Antibody substitutions at a helical face of ribosomal protein bS6

A valine on a helix, surrounded by a mix of nonpolar and charged side chains, lies at the centre of the site studied here. The target is small ribosomal subunit protein bS6 from unclassified Spirochaetota, and the binder is an antibody Fv. All structures and binding effects described are computational predictions, not measurements.

Target sequence: MRPYELTVIFPTEEELYRPAKESVSATLKELGGEIVKEDELGERQLAYEIKDRMRGRYVLYVYKLPPEKVIAAEKVFKLETNILKYLFIRAED

Starting design: VH: DVQLQESGPGLVKPSQSLSLTCSVTGYSKDSFSLWNWIRQFPGNKLEWMGYIGKSGNTEYNPSLKNRVSITRDTSKNQFFLKLNSVTAEDTARYYCTRYLVGLDYWGQGTLVTVSA VL: DIVMTQSQKFMSTSVGDRVSITCKASQNVDSYLAWYQQKPGQSPKLLIYSASSRFTGVPDRFTGSGSGTDFTLTINNMKSEDLADYFCQQDYSFPDTFGAGTKLELK

A model of the two together, with the target as the first chain:
């Protein structure tokens, strides 16, 4: 199974960031995902305002998950207040 | 494995509020599962009522015209339905469910009858 | 609201048959379509999610197909335990909505 990359942007406040970061990992695992690594890439200025914020904390998740489970993950991530933005990078088909 | 169980009064008088509890076991508290209320009317029609997410964020069916609220108590692994100003048309079997890949876990459902 | 239409309320069938249950969405739902089975006195059970993915423990005689607006649940080699109500549901756009159901009955 080919690893996927998921980039997530969180709020900068530690009390919002840390639980949301852990919840992304927990959600991927509950979907049957295998986490290869998590890289905290740090705080950065956003190219534009997202959910009333101009800065975010970036995390890269590298993981193995069946493609059909990505659809389920996208629905729940899209609805989450403490995820500013996410991007799944899937293997080329 | 996730288990859900509904509880609450089975009989409610018109114009009063319906209040139900869903008790949840066997789930990861850290995941972004959505916790839903679904009802099934006589004649088998299913209606999604709303959800509450991990952050306390909610979404409700507009058909309920702001009569519905969903809340939670994470310390007790419970979430709650309140439906105000009930009528006989609210008589249904009420289910609590979990969404992750779909509505993958359901409680047994509890019958609520709205009658004078 | 996205209306989900299951045009047949009842279907008569026999053990061993191939049965196809249809579901049509009033607008595009991509692959955000699930199928549920409900037997008398029981809660609905998830069969198919994301239009074509079988949920854990669902026999391979159940297959889901379609995307966009037209969806089908197919039961190959129908068994007596498959006699139930079947509901489609879109989870593309709130409010989530269900079809009215299709009941499988023995001839």
């Amino acid at each position: 199974m080919r690893p996927y990359e998921l980039t997530v942007i969180f709020p900068t406040e530690e009390e919002l960031y840390r639980p949301a970061k852990e919840s992304v990992s927990a959600t991927l695992k509950e979907l049957g995902g295998e986490i290869v690594k998590e890289d905290e890439l740090g705080e950065r200025q956003l190219a534009y305002e997202i959910k009333d914020r101009m800065r975010g904390r970036y995390v890269l998740y590298v993981y193995k998950l069946p493609p059909e489970k990505v659809i389920a993950a996208e629905k729940v991530f899209k609805l989450e207040t403490n995820i500013l933005k996410y991007l799944f990078i899937r293997a080329e088909d | 494995d996730v288990q859900l169980q509904e509880s609450g009064p089975g009989l409610v008088k018109p114009s009063q509020s319906l209040s139900l509890t869903c008790s949840v076991t066997g789930y990861s508290k850290d995941s972004f599962s959505l916790w839903n209320w679904i009802r099934q009317f006589p004649g088998n029609k299913l209606e999604w009522m709303g959800y509450i997410g991990k952050s306390g964020n909610t979404e409700y069916n507009p058909s309920l015209k702001n009569r519905v609220s969903i809340t939670r108590d994470t310390s007790k692994n419970q979430f709650f339905l309140k439906l105000n100003s009930v009528t006989a048309e609210d008589t249904a079997r009420y289910y609590c469910t979990r969404y992750l890949v779909g509505l993958d876990y359901w409680g047994q459902g509890t019958l609520v009858t709205v009658s004078a | 609201d996205i209306v989900m239409t299951q045009s047949q309320k009842f279907m008569s069938t026999s053990v061993g048959d191939r049965v196809s249950i249809t579901c049509k969405a009033s607008q595009n739902v991509d692959s955000y379509l699930a199928w549920y089975q409900q037997k008398p006195g029981q809660s609905p059970k998830l069969l198919i999610y994301s239009a074509s993915s079988r949920f854990t423990g669902v026999p391979d005689r159940f297959t889901g197909s379609g995307s966009g607006t037209d969806f089908t649940l197919t039961i190959n080699n129908m068994k007596s335990e498959d006699l139930a109500d079947y509901f489609c549901q879109q989870d593309y756009s709130f409010p989530d909505t269900f079809g009215a159901g299709t009941k499988l009955e023995l001839k």

Binder residues are marked HC (heavy chain) or LC (light chain), and numbering is sequential along each chain. In the starting design, the central valine, target V76, meets HC F32 and L34 from CDR-H1 and HC Y99 and L100 from CDR-H3. CDR-H2 lies beside target L79 and E80, HC R98 forms a salt bridge with target E30, and LC F94 rests on target L79.

Candidate 1. HC D30K reverses the charge of a CDR-H1 residue whose backbone hydrogen-bonds to target S23. Predicted binding is essentially unchanged, and the starting design remains the running best. Lysine keeps the same bond, presumably because a backbone contact asks little of the side chain.

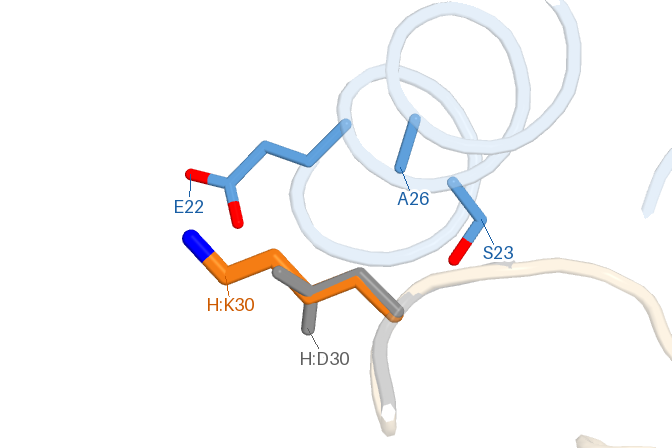
HC D30K near target E22, S23 and A26, with the old side chain gray, the new one orange and target residues blue. Throughout, dashed lines are the polar contacts of just the one model drawn; the text counts only contacts that most of the models share.

Candidate 2. HC E59D shortens an acidic CDR-H2 residue that has no lasting contact with the target. The substitution is predicted to be about neutral and is not kept. Aspartate also makes no stable contact, which probably explains the indifference.

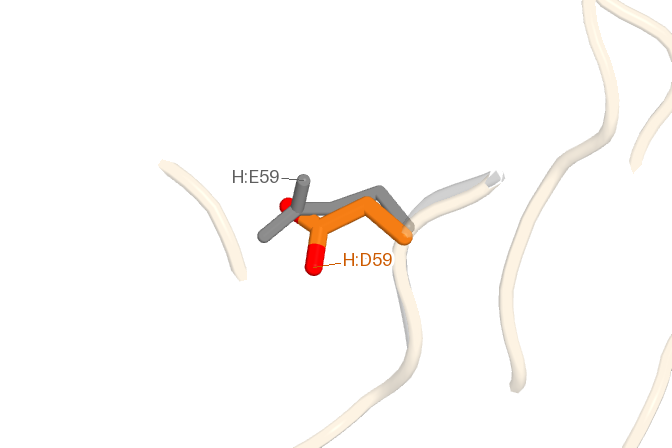
HC E59D, with no target residue close enough to draw.

Candidate 3. HC Y99V replaces the CDR-H3 tyrosine lying against target K75 and V76. With this substitution, the binder is predicted to rank below the running best. Valine only grazes target V76, suggesting that a short, branched side chain cannot span the surface the ring covers.

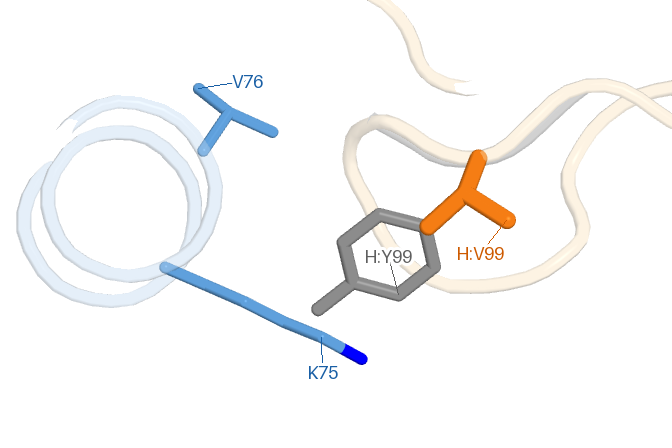
HC Y99V beside target K75 and V76.

Candidate 4. HC S28F puts an aromatic ring in place of a CDR-H1 serine that brushes target A26 and E30. The computed outcome for binding is no real change, and serine stays. Phenylalanine finds no steady partner on the target, so this peripheral position appears to gain nothing from the bulk.

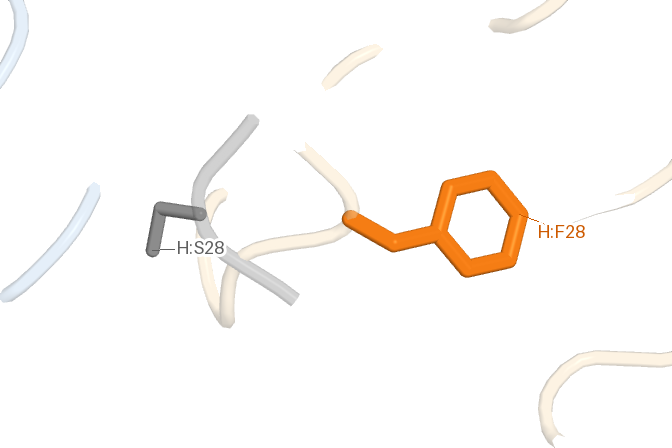
HC S28F, with the old binder laid onto the new pose and no target residue close enough to draw.

Candidate 5. HC F32R alters a CDR-H1 residue nestled among target A20, S23, V24, V76, F77, E80 and I83, with a backbone hydrogen bond to target T27. Incorporating it is predicted to reduce affinity sharply. The variant has no reliably modelled pose, so its contacts are unknown. A plausible cause is the cost of burying a charge in a largely nonpolar pocket.

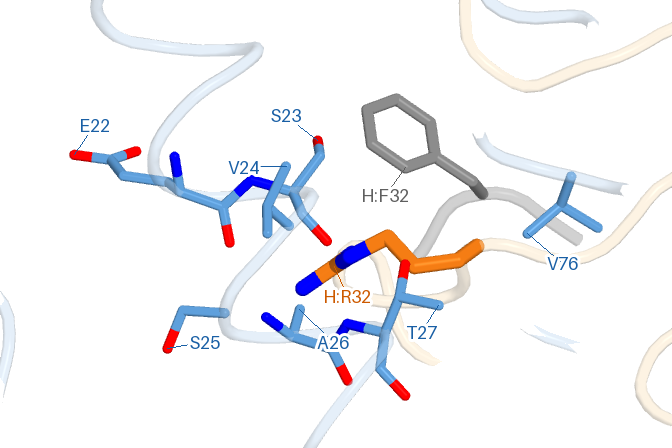
HC F32R laid onto the earlier design's pose, near target S23, V24, T27 and V76.

Candidate 6. HC G53A adds a methyl group to a CDR-H2 glycine with no persistent target contact. In this variant the modelled interaction is weakened. Alanine makes no stable contact either, while HC K54 leaves target S23 and HC L34 reaches target L79. These shifts do not clearly explain the decline; the loop may need glycine's conformational freedom.

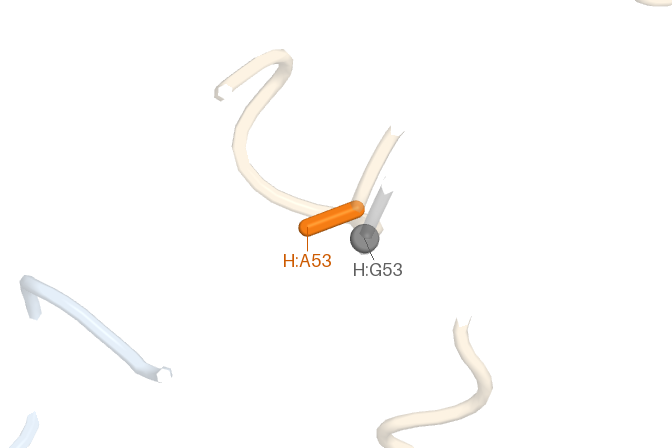
HC G53A, with no target residue within drawing distance.

Candidate 7. HC K54V replaces a CDR-H2 lysine resting on target S23. Predicted binding is improved, and the variant becomes the running best. Valine gives up that contact and only skims target E80, so the contacts do not account for the gain. A less flexible side chain may help settle the loop.

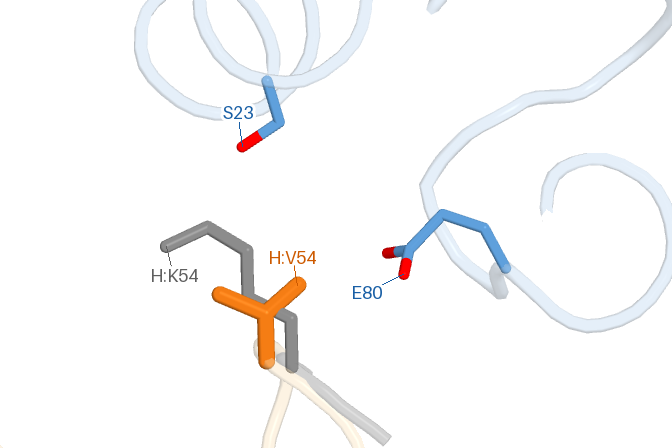
HC K54V near target S23 and E80.

Candidate 8. HC S55Y enlarges a CDR-H2 serine that hydrogen-bonds to target E80. The prediction is a worse binder. Tyrosine lies against target P19 and E80 and hydrogen-bonds to target S23 and the backbone of target P19 and A20. These additions apparently fail to repay the lost bond to target E80 or the cost of fitting the ring.

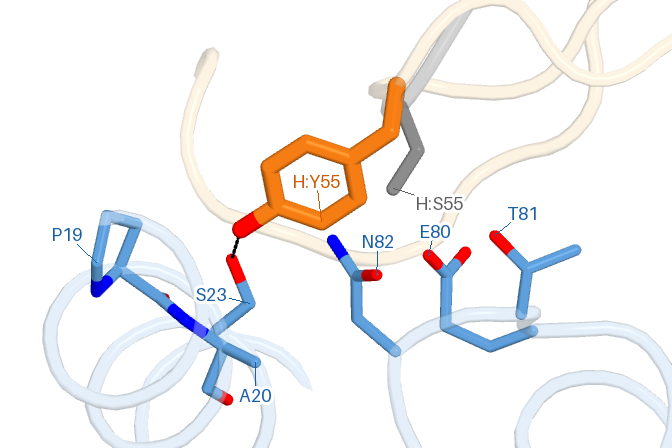
HC S55Y among target P19, A20, S23 and E80.

Candidate 9. HC F32L exchanges the ring, now enclosed by target S23, V24, V76, F77, E80 and I83, for an aliphatic side chain. The binder is predicted to rank above the running best and replaces it, carrying HC K54V along. Leucine still meets target S23, V76, F77 and E80 and keeps the backbone bond to target T27, although HC S31 no longer leans on that threonine. Leucine may fit more comfortably while keeping the pocket nonpolar.

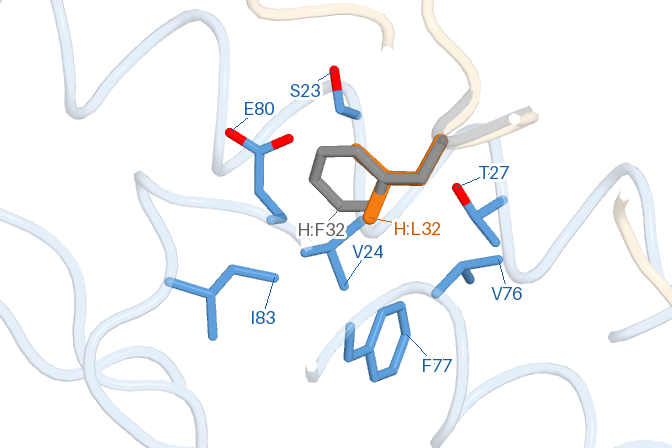
HC F32L among target S23, V24, T27, V76, F77, E80 and I83.

Candidate 10. HC L32S puts a small polar residue where leucine meets target S23, V76, F77 and E80. The computed outcome for binding is a steep decline. Serine hydrogen-bonds to target S23 and T27 through both backbone and side chain and touches target T27 and V76, while HC S55 gains a bond to target N82. The new polar bonds seem a poor exchange for filling the pocket out to target F77.

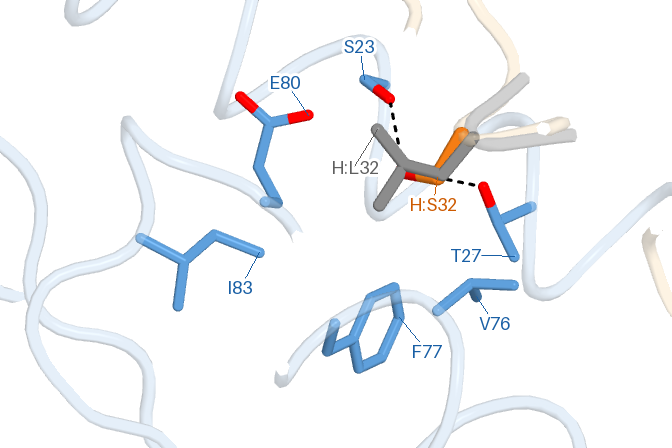
HC L32S among target S23, T27, V76, F77 and E80.

Candidate 11. HC Y99V, now on the background of HC F32L and K54V, again removes the ring covering target K75 and V76. Incorporating it is expected to reduce affinity greatly. Valine scarcely reaches either residue. LC D91 gains packing and a salt bridge with target K75, but these apparently cannot replace the ring.

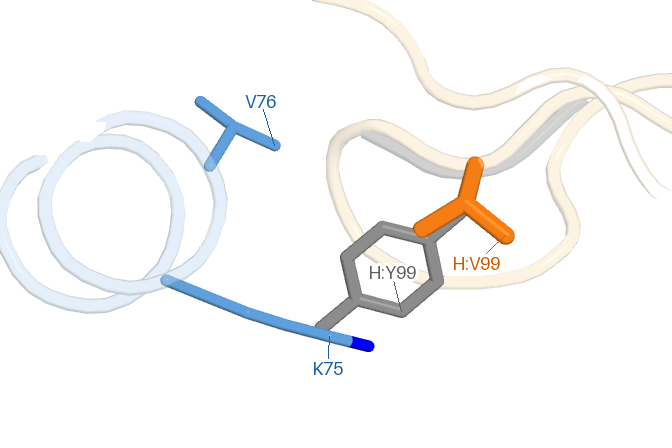
HC Y99V next to target K75 and V76.

Candidate 12. HC L34H changes a CDR-H1 leucine in light contact with target V76 and L79. The modelled interaction is much weakened. Histidine sits more firmly against both residues, so the likely problem is chemical: its polar ring sheds water to face side chains that offer no hydrogen bonds.

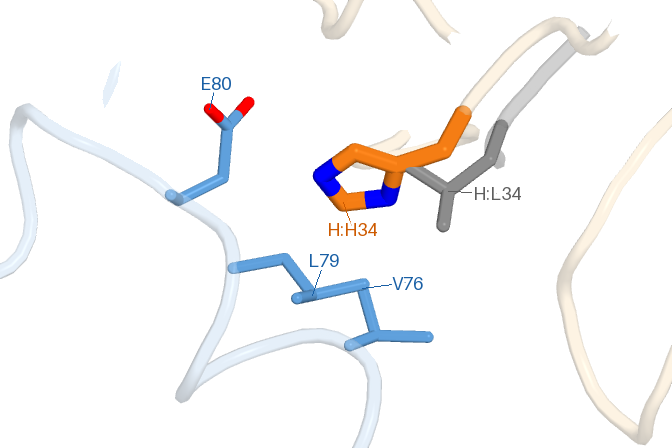
HC L34H near target V76, L79 and E80.

Candidate 13. HC D30K, this time alongside HC F32L and K54V, replaces the aspartate whose backbone bonds to target S23. Predicted binding is improved, and the variant becomes the running best. The backbone bond persists. HC L34 now presses on target V76, HC N57 on target T81 and LC Y49 on target A72, while HC V101 loses target K69. Lysine may suit the nearby target E22, though no salt bridge appears, and the neutral result of candidate 1 suggests that the benefit depends on the background.

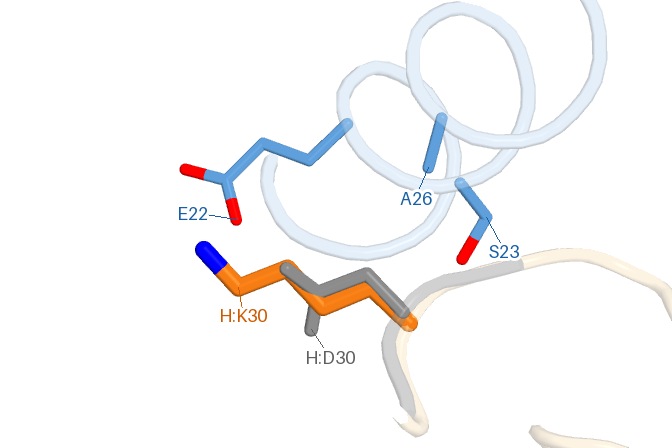
HC D30K beside target E22, S23 and A26.

Candidate 14. HC S31L replaces a CDR-H1 serine that, in the running best, touches target A26 and T27 and hydrogen-bonds to target E30. The prediction is a poorer binder. Leucine lies on target T27 and E30 without that bond. HC K30, L32 and L34 gain contact with target E22, V24 and L79 respectively, while HC N57 loses target T81. Depriving target E30 of a hydroxyl partner is the likely cost.

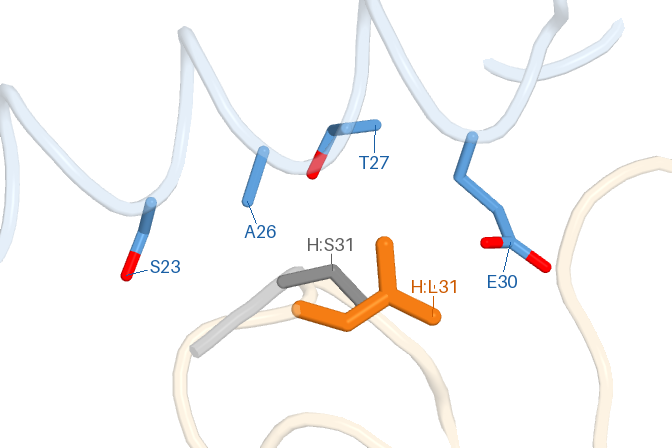
HC S31L near target S23, A26, T27 and E30.

Candidate 15. HC Y99Q substitutes a flexible amide for the ring over target K75 and V76. The binder is predicted to fall below the running best. Glutamine makes only glancing contact with both, though LC D91 now rests against target K75. Like valine, it probably lacks the broad, flat face this surface favors.

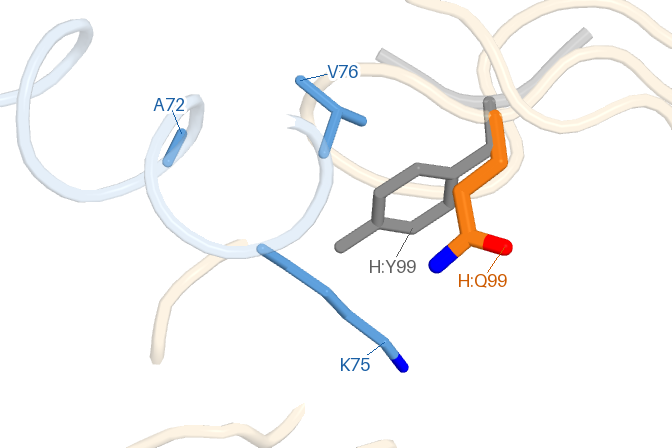
HC Y99Q near target A72, K75 and V76.

Candidate 16. HC L100K introduces a charge at a CDR-H3 position touching target E30, L31 and V76. The computed outcome for binding is a large decline. Lysine stays against target E30 and L31 and forms a salt bridge with the glutamate, but loses target V76. The contacts of HC L34, HC N57 and LC Y49 gained in candidate 13 also disappear, while LC Y32 meets target I71 and K75 and LC D91 pairs with target K75. The new ion pairs seem not to offset the disrupted nonpolar centre.

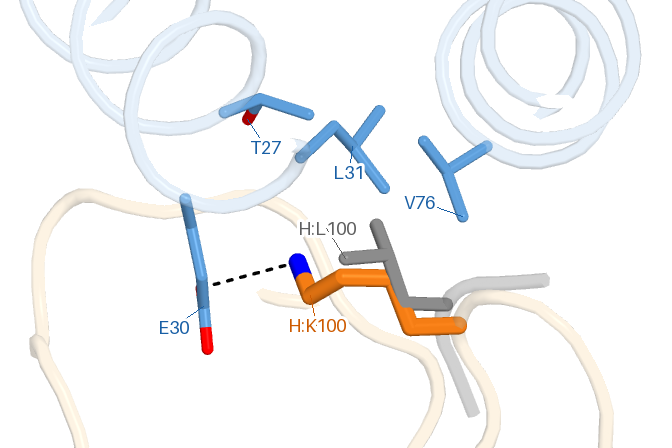
HC L100K among target T27, E30, L31 and V76.

The best design overall is candidate 13, which carries HC D30K, F32L and K54V. It is predicted to bind far better than the starting design, and its interface is modelled with confidence.

Final design: VH: DVQLQESGPGLVKPSQSLSLTCSVTGYSKKSLSLWNWIRQFPGNKLEWMGYIGVSGNTEYNPSLKNRVSITRDTSKNQFFLKLNSVTAEDTARYYCTRYLVGLDYWGQGTLVTVSA VL: DIVMTQSQKFMSTSVGDRVSITCKASQNVDSYLAWYQQKPGQSPKLLIYSASSRFTGVPDRFTGSGSGTDFTLTINNMKSEDLADYFCQQDYSFPDTFGAGTKLELK

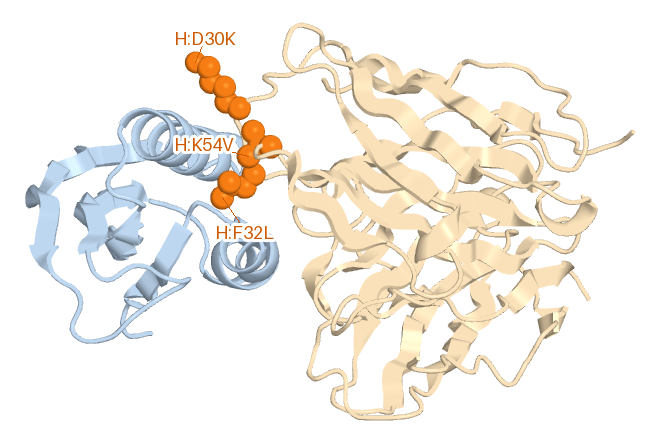
The whole final complex, with the target pale blue, the binder pale orange and side chains that differ from the start as orange spheres.

For this target, the predictions favor nonpolar cover around target V76. They prefer leucine at HC 32, in the pocket beside target F77, with phenylalanine next. They also favor leucine at HC 34 and HC 100, and tyrosine at HC 99 across target K75 and V76. At the rim, they favor serines at HC 31 and HC 55 as hydrogen-bond partners for target E30 and E80, along with glycine at HC 53 and valine at HC 54. Lysine at HC 30 is favored once HC L32 and V54 are present. The salt bridges from HC R98 to target E30 and from LC D96 to target K75 also belong to the modelled interface, but their importance is untested.

The predictions argue against charged or polar side chains at HC 32, 34 and 100, against removing the ring at HC 99, and against bulky replacements for the two rim serines. Extra hydrogen bonds or salt bridges do not rescue predicted affinity when they come at the expense of the nonpolar centre.